The target is a bacterial flavoredoxin.

Target sequence: MTVDKIPDEAIVIRGGRNRPEDIERGFGTHPSGVTGISVESAIGLSIEQLAAKIPHGQIGVTSVGAVRASGGDVIRTSGRSPSHATLTGLTPQQISSLLTPTIANPAKAN

Starting nanobody, numbered sequentially along the chain: QVQLQESGGGLVQAGGSLRLSCAASGNSYDLPIMGWYRQAPGKEREFVAAIKFNGIANYADSVKGRFTISRDNAKNTVYLQMNSLKPEDTAVYYCASNGGSYWGQGTQVTVSS

Here is the predicted structure of the unmutated complex.
């Protein structure tokens, strides 16, 4: 009945440079009512698999455990993929600190 | 494939210290986040600490100020320095690549009062 809680070890990724101003521009409220930013999060997938539909050349990477340790949460929400989630409960600065420095998007190799 | 092997666990008195190591071997080009998790008997596995390739670390509130995670990228090894240990830190400690793709077998830490 309830969607299973995303475990702490799940990776969280978001496309782009993820500077505070980038995060602020992306803030919104998902149709489910959760306010924050869209991310991809799952277990059992590589970063390349999780980033497969992210068009950006750079991605930010963190963990659900780190988000929760900062006082936020990662909530499963519907989106463009089964891995879509919403990162909520943190300021743009806090989110940027978790997602930077970024790495090259491994799904964009070649 | 990546293989993770934890070491450094053991029995220690409350207030003591231990240093855990997690050596990564195999074809490991890109481990952007490595972490430590623990599971005590009868409880769910919980997050302890994580560290990115560039050394930025995050900690569970219960261990902040007492535990320090570090990594040596040249050796593909992640460390957890555990100070001021308490009986509630007793658990099996697992090293993992974040995302759950690779897990170690676990190392037991027992803190006696």
């Amino acid at each position: 009945m309830t969607v299973d809680k995303i475990p702490d070890e799940a990776i969280v990724i978001r496309g782009g440079r993820n500077r505070p101003e980038d995060i602020e521009r992306g803030f919104g409220t998902h149709p489910s009512g959760v306010t924050g930013i869209s991310v991809e999060s799952a277990i059992g997938l590589s970063i390349e698999q999780l980033a497969a539909k992210i068009p950006h050349g750079q991605i930010g990477v963190t963990s659900v455990g780190a988000v929760r340790a900062s006082g936020g949460d990662v909530i499963r929400t519907s989106g463009r993929s089964p891995s879509h989630a919403t990162l909520t409960g943190l300021t743009p600065q806090q989110i940027s600190s978790l997602l930077t420095p970024t790495i090259a998007n491994p799904a964009k190799a070649n | 494939q990546v293989q993770l092997q934890e070491s450094g666990g053991g029995l220690v008195q409350a207030g003591g210290s231990l240093r855990l190591s997690c050596a990564a071997s195999g074809n490991s080009y890109d481990l952007p986040i490595m972490g430590w998790y623990r599971q005590a008997p009868g409880k769910e596995r919980e997050f302890v600490a994580a560290i990115k390739f560039n050394g930025i670390a995050n900690y569970a509130d219960s261990v902040k100020g007492r535990f320090t995670i570090s990594r040596d990228n040249a050796k593909n090894t992640v460390y957890l320095q555990m100070n001021s240990l308490k009986p509630e830190d007793t658990a099996v400690y697992y090293c993992a690549s974040n995302g759950g793709s690779y897990w170690g077998q676990g190392t037991q830490v027992t803190v006696s009062s």

All structures and effects on binding described here are computed, and none has been measured experimentally.

## Variant 1: position 99

Changing glycine 99 to phenylalanine in the binder's CDR3 is predicted to impair binding. The substitution puts a large aromatic ring where there was no side chain. Neither design has a reliable placement on the target, so no contact explains the loss, and the starting design remains the baseline.

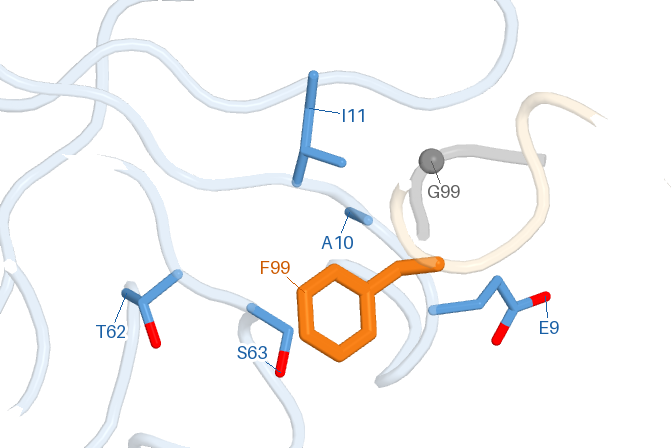
Glycine 99 to phenylalanine near target Glu9, Ile11 and Thr62, with the old binder overlaid on the new pose (old side chain gray, new one orange, target blue). Each close-up shows one of several predicted models, with close polar atoms joined by dashes; the text counts only contacts that most of the models share.

## Variant 2: position 99

With glycine 99 to histidine, the binder is predicted to bind more weakly. This smaller, more polar ring also leaves the docking uncertain. Bulk or lost backbone flexibility could account for both results at this position, but that is only an inference. Gly99 stays.

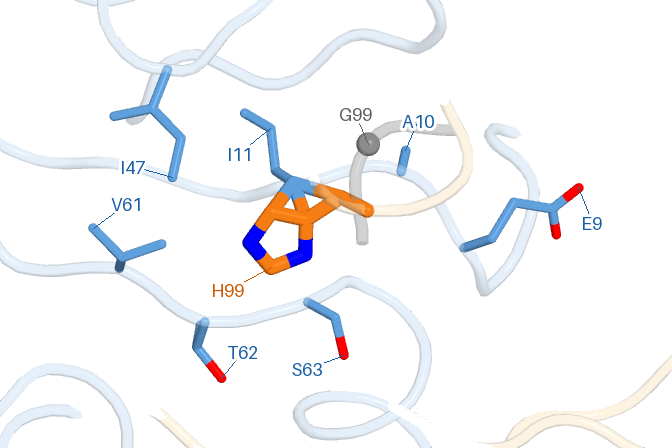
Glycine 99 to histidine near target Glu9, Ile11 and Thr62.

## Variant 3: position 50

The CDR2 substitution alanine 50 to tyrosine is computed to be unfavorable. Tyrosine offers both a ring and a hydroxyl, but there is no dependable pose in which to assign either a partner. The baseline is unchanged.

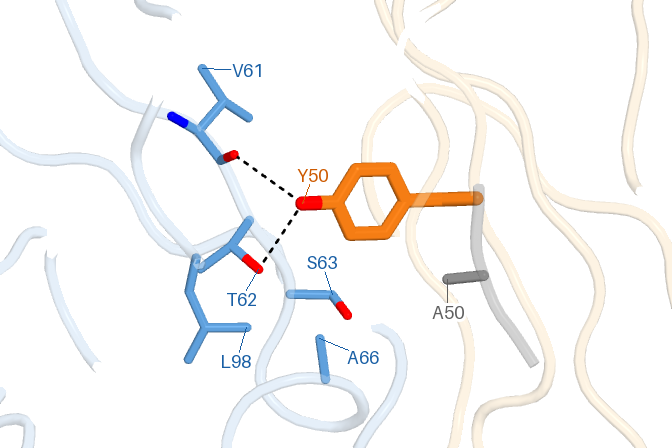
Alanine 50 to tyrosine near target Thr62, Ser63 and Ala66.

## Variant 4: position 53

Phenylalanine 53 to tyrosine, also in CDR2, is expected to reduce affinity. Only a hydroxyl is added, and with the binding mode still unresolved, the cause is unclear. Phe53 is retained.

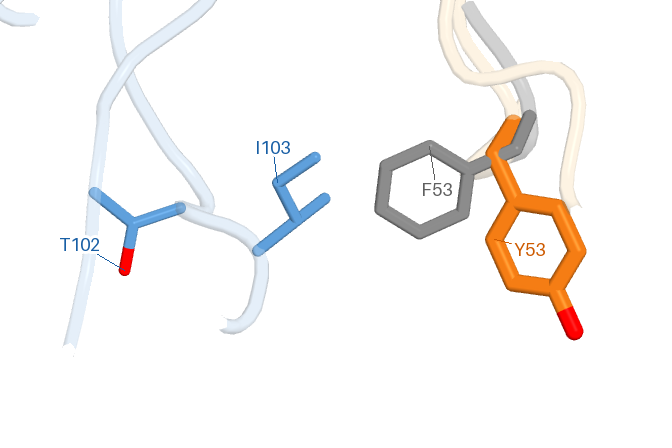
Phenylalanine 53 to tyrosine near target Thr102 and Ile103.

## Variant 5: positions 59 and 101

When tyrosine 59 to tryptophan in CDR2 is combined with serine 101 to glycine in CDR3, the modelled interaction gets weaker. One side chain grows and the other disappears, but the complex remains poorly defined and their effects cannot be separated. Neither is kept.

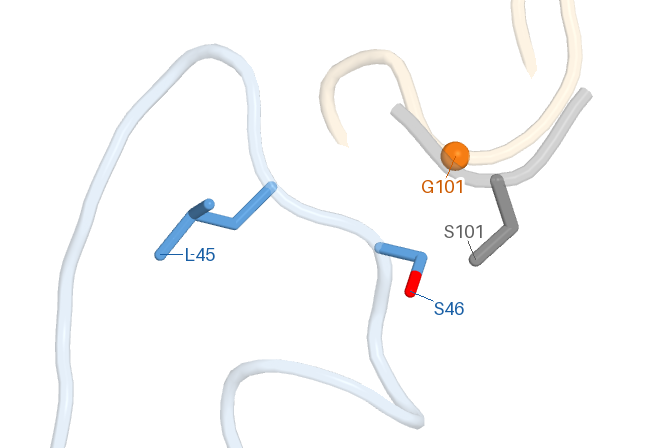
Serine 101 to glycine near target Leu45 and Ser46, with the old binder overlaid on the new pose.

## Variant 6: position 98

Asparagine 98 to arginine in CDR3 is predicted to impair binding. The long, positively charged side chain brings no trustworthy pose, so there are no contacts from which to read a cause. The starting design is still the baseline.

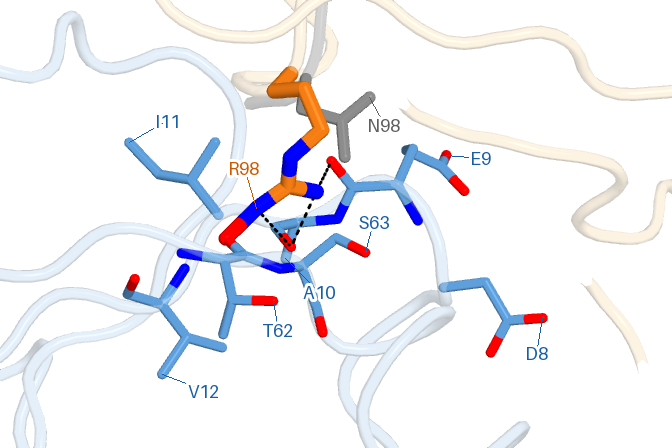
Asparagine 98 to arginine near target Asp8, Glu9 and Ile11.

## Variant 7: positions 50 and 58

Together, alanine 50 to aspartate and asparagine 58 to phenylalanine are predicted to improve binding greatly. The binder now takes a defined position on the target. In CDR2, Asp50 forms a hydrogen bond with Ser63 on a target strand, while Phe58 lies against the target's helical residues Ala66 and Leu98.

Both pairings make chemical sense: a carboxylate readily accepts a hydrogen bond from serine, and an aromatic ring can shield nonpolar side chains from water. This variant alone cannot divide the credit. Both substitutions enter the baseline.

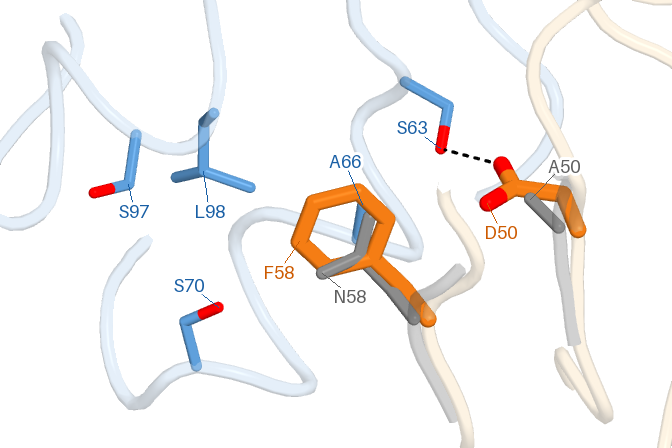
Asparagine 58 to phenylalanine and alanine 50 to aspartate near target Ser63, Ala66 and Leu98.

## Variant 8: position 50

Aspartate 50 to glycine is expected to reduce affinity sharply. The hydrogen bond to target Ser63 is lost, and the docking becomes uncertain again even though Phe58 is present. This suggests that the ring cannot hold the interface without help from position 50. Asp50 stays.

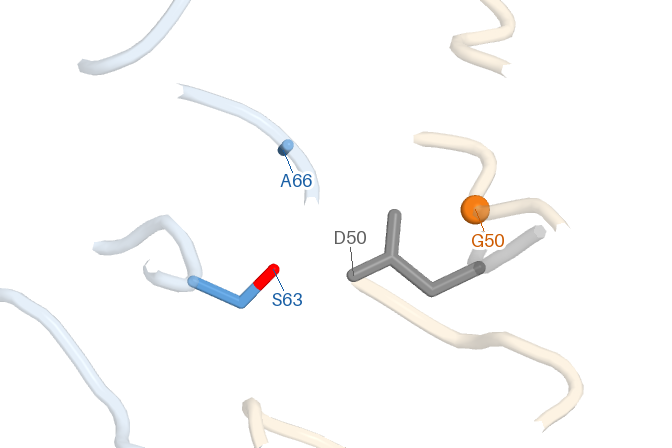
Aspartate 50 to glycine near target Ser63 and Ala66.

## Variant 9: position 101

With serine 101 to leucine, the binder is predicted to bind more tightly. Ser101 only grazes the target loop formed by Gly44, Leu45 and Ser46, whereas Leu101 packs against all three residues. The binder's Lys52 also gains a contact with target Thr62. The longer, nonpolar side chain probably fills space that serine leaves open. Leu101 is carried forward.

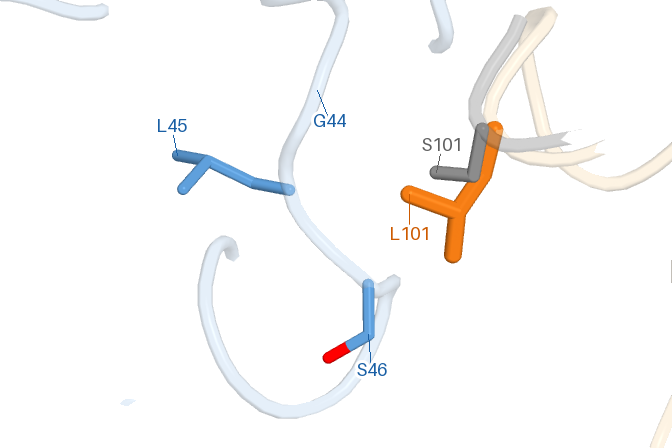
Serine 101 to leucine beside target Gly44, Leu45 and Ser46.

## Variant 10: position 59

Tyrosine 59 to methionine is computed to be strongly unfavorable. Tyr59 makes only marginal contact with target Ala69, Met59 has no consistent partner, and the binder adopts a different pose. So small a lost contact does not explain so large an effect. The aromatic ring may instead support the binder's own structure around CDR2. Tyr59 is retained.

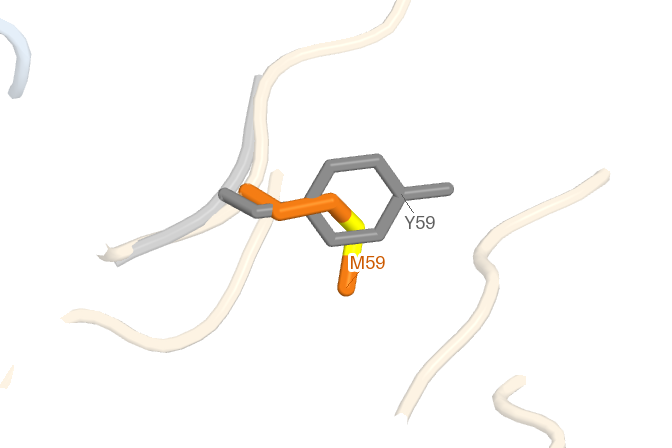
Tyrosine 59 to methionine, with the old binder overlaid on the new pose and no target residue close enough to draw.

## Variant 11: position 33

The modelled interaction gets much weaker with isoleucine 33 to alanine in CDR1. Ile33 rests on Ile11, Val61 and Thr62, all in target strands, while Ala33 keeps no stable contact. Elsewhere, the binder's Pro32 picks up target Ile103, and its Lys52 loses the packing against Thr62. A methyl group appears too short to cover this largely nonpolar patch. The baseline keeps Ile33.

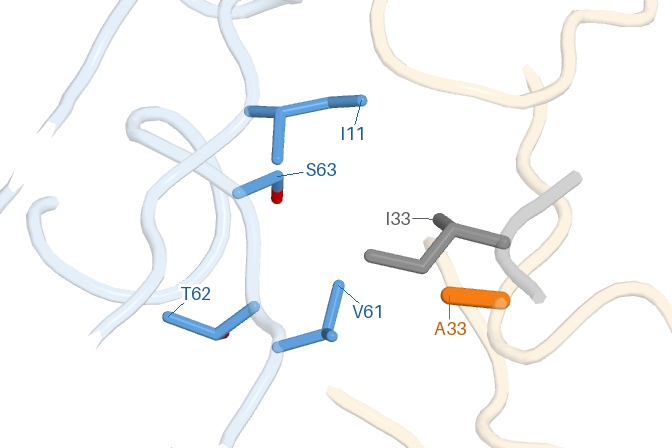
Isoleucine 33 to alanine near target Ile11, Val61 and Thr62.

## Variant 12: positions 50 and 99

Aspartate 50 to proline, paired with glycine 99 to alanine, is predicted to impair binding severely. In the baseline, Asp50 bonds to target Ser63 and Gly99 lightly brushes target Glu9, Ala10, Ile11 and Ile43. The variant has no reliable pose.

Proline removes the carboxylate and constrains the backbone, while alanine adds a methyl close to the target. Losing Asp50 could be enough, as variant 8 suggests, so the effect of Ala99 is unknown. Both are discarded.

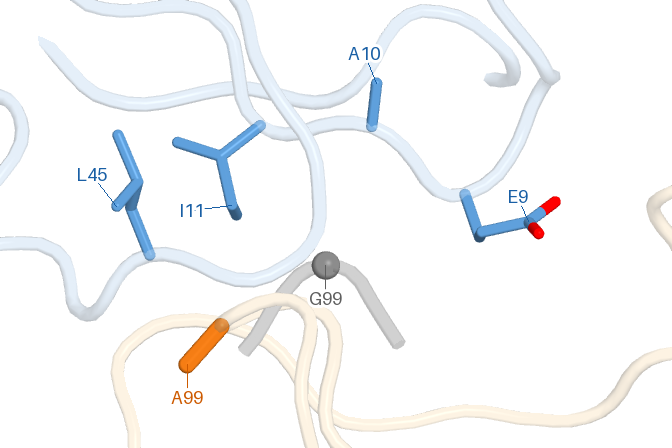
Glycine 99 to alanine near target Glu9, Ala10 and Ile11, with the variant overlaid on the earlier design's pose.

## Variant 13: positions 32 and 52

Combining proline 32 to isoleucine in CDR1 with lysine 52 to glycine in CDR2 is expected to reduce affinity greatly. Pro32 packs against target Ile47. Lys52 donates hydrogen bonds to the backbone of target Val61 and Leu98 and lies along Thr62. After the substitutions, the binder can no longer be placed with confidence. Loss of the lysine's bonds is a plausible cause, though replacing the rigid proline may also matter. The baseline is unchanged.

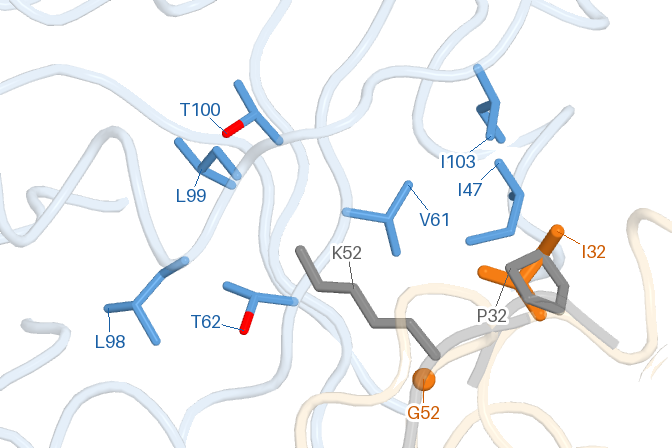
Lysine 52 to glycine and proline 32 to isoleucine near target Ile47, Val61, Thr62 and Leu98.

## Variant 14: position 98

Asparagine 98 to alanine is computed to be favorable. Asn98 has only glancing contact with target Ile11 and Ile47, whereas Ala98 packs against Ile11. The neighboring Gly99 gains backbone-to-backbone hydrogen bonds with target Glu9 and Gly44. Lys52 adds a bond to the backbone of target Thr100 and gives up its packing on Thr62.

A small nonpolar residue probably suits Ile11 better than an amide and lets CDR3 settle closer. That reading also fits the earlier result with arginine, although it came from a different baseline. Ala98 is carried forward.

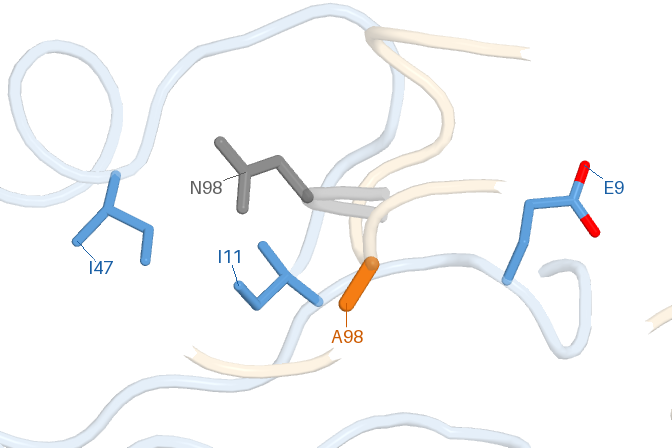
Asparagine 98 to alanine near target Glu9, Ile11 and Ile47.

## Variant 15: position 50

With aspartate 50 to serine, the binder is predicted to bind far more weakly. The hydrogen bond to target Ser63 gives way to faint contacts with Ser63 and Ala66. Serine can form hydrogen bonds, but it is shorter and uncharged, so polarity alone seems insufficient here. Asp50 is retained.

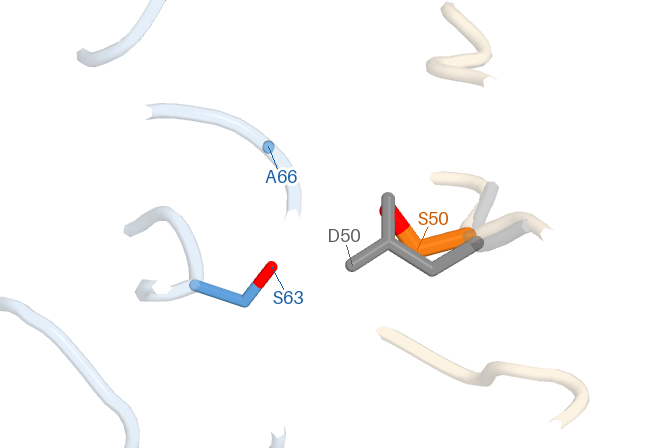
Aspartate 50 to serine near target Ser63 and Ala66.

## Variant 16: positions 50 and 56

The CDR2 pair aspartate 50 to leucine and isoleucine 56 to tryptophan is computed to be highly unfavorable. Leu50 packs against target Ser63 but cannot form the hydrogen bond. Trp56 covers target Thr100 and Pro101, which Ile56 scarcely reaches. The binder's Pro32 also gains contact with target Ile103, and its framework Phe47 with Ala66 and Ala69.

The added packing does not translate into better predicted binding. Loss of the aspartate is the likely cause, in keeping with its other replacements, but Trp56 is not tested alone. Neither substitution is kept.

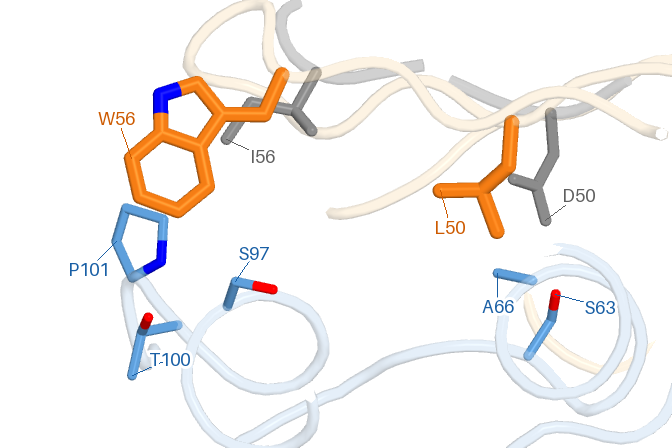
Isoleucine 56 to tryptophan and aspartate 50 to leucine near target Ser63, Thr100 and Pro101.

## Variant 17: position 52

Lysine 52 to glutamine is predicted to impair binding severely. Lys52 bonds to the backbone of target Val61, Leu98 and Thr100, and with Gln52 no dependable pose remains. Lysine's charged amino group can serve three backbone carbonyls at once, which a shorter, neutral amide presumably cannot match. This single substitution supports the proposed role of Lys52 in variant 13, and the lysine stays.

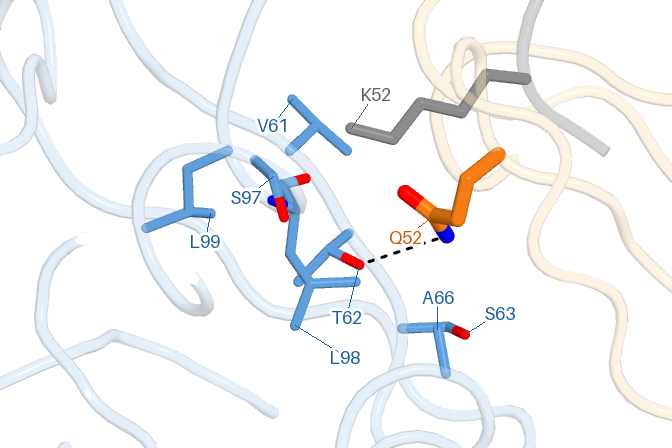
Lysine 52 to glutamine near target Val61, Thr62 and Leu98.

## Overall result

The best design is variant 14, which is predicted to bind far more tightly than the starting nanobody and has a confidently modelled interface. It carries alanine 50 to aspartate, asparagine 58 to phenylalanine, asparagine 98 to alanine and serine 101 to leucine.

Final sequence: QVQLQESGGGLVQAGGSLRLSCAASGNSYDLPIMGWYRQAPGKEREFVADIKFNGIAFYADSVKGRFTISRDNAKNTVYLQMNSLKPEDTAVYYCASAGGLYWGQGTQVTVSS

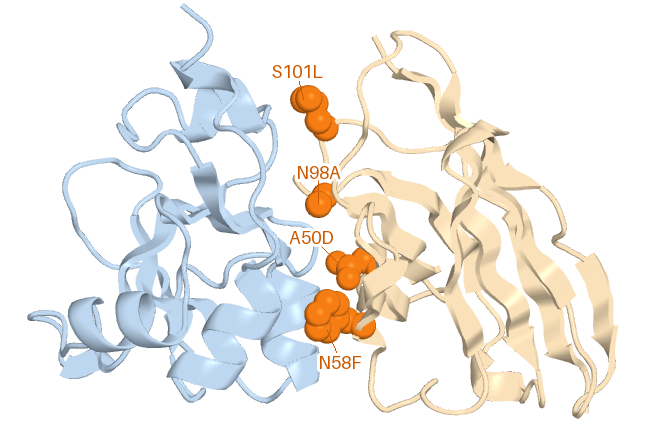
The whole final complex, with the target pale blue, the binder pale orange and the side chains that differ from the start as orange spheres.

The predictions favor two polar anchors in the binder's CDR2: aspartate at 50 for target Ser63, and lysine at 52 for the backbone of target Val61, Leu98 and Thr100. Around them, they favor nonpolar packing, with Ile33 on target Val61 and Thr62, and Phe58, which is not tested separately, on target Ala66 and Leu98. In CDR3, the preferred pattern is a small Ala98 against target Ile11, a Gly99 whose backbone bonds to target Glu9 and Gly44, and a larger Leu101 against target Gly44 and Ser46.

Other binder residues complete the modelled interface, although their individual contributions are untested. Pro32 meets target Ile47, and Asn54 meets target Pro101. From the framework, Arg45 forms a salt bridge with target Glu9, while Tyr37, Phe47 and Trp103 pack around target Asp8, Glu9 and Gly65.

The predictions disfavor replacing either polar anchor, shortening Ile33, exchanging Tyr59 for methionine or placing bulky residues at 98 or 99. On this target, they favor keeping the specific hydrogen bonds and adding close nonpolar packing around them.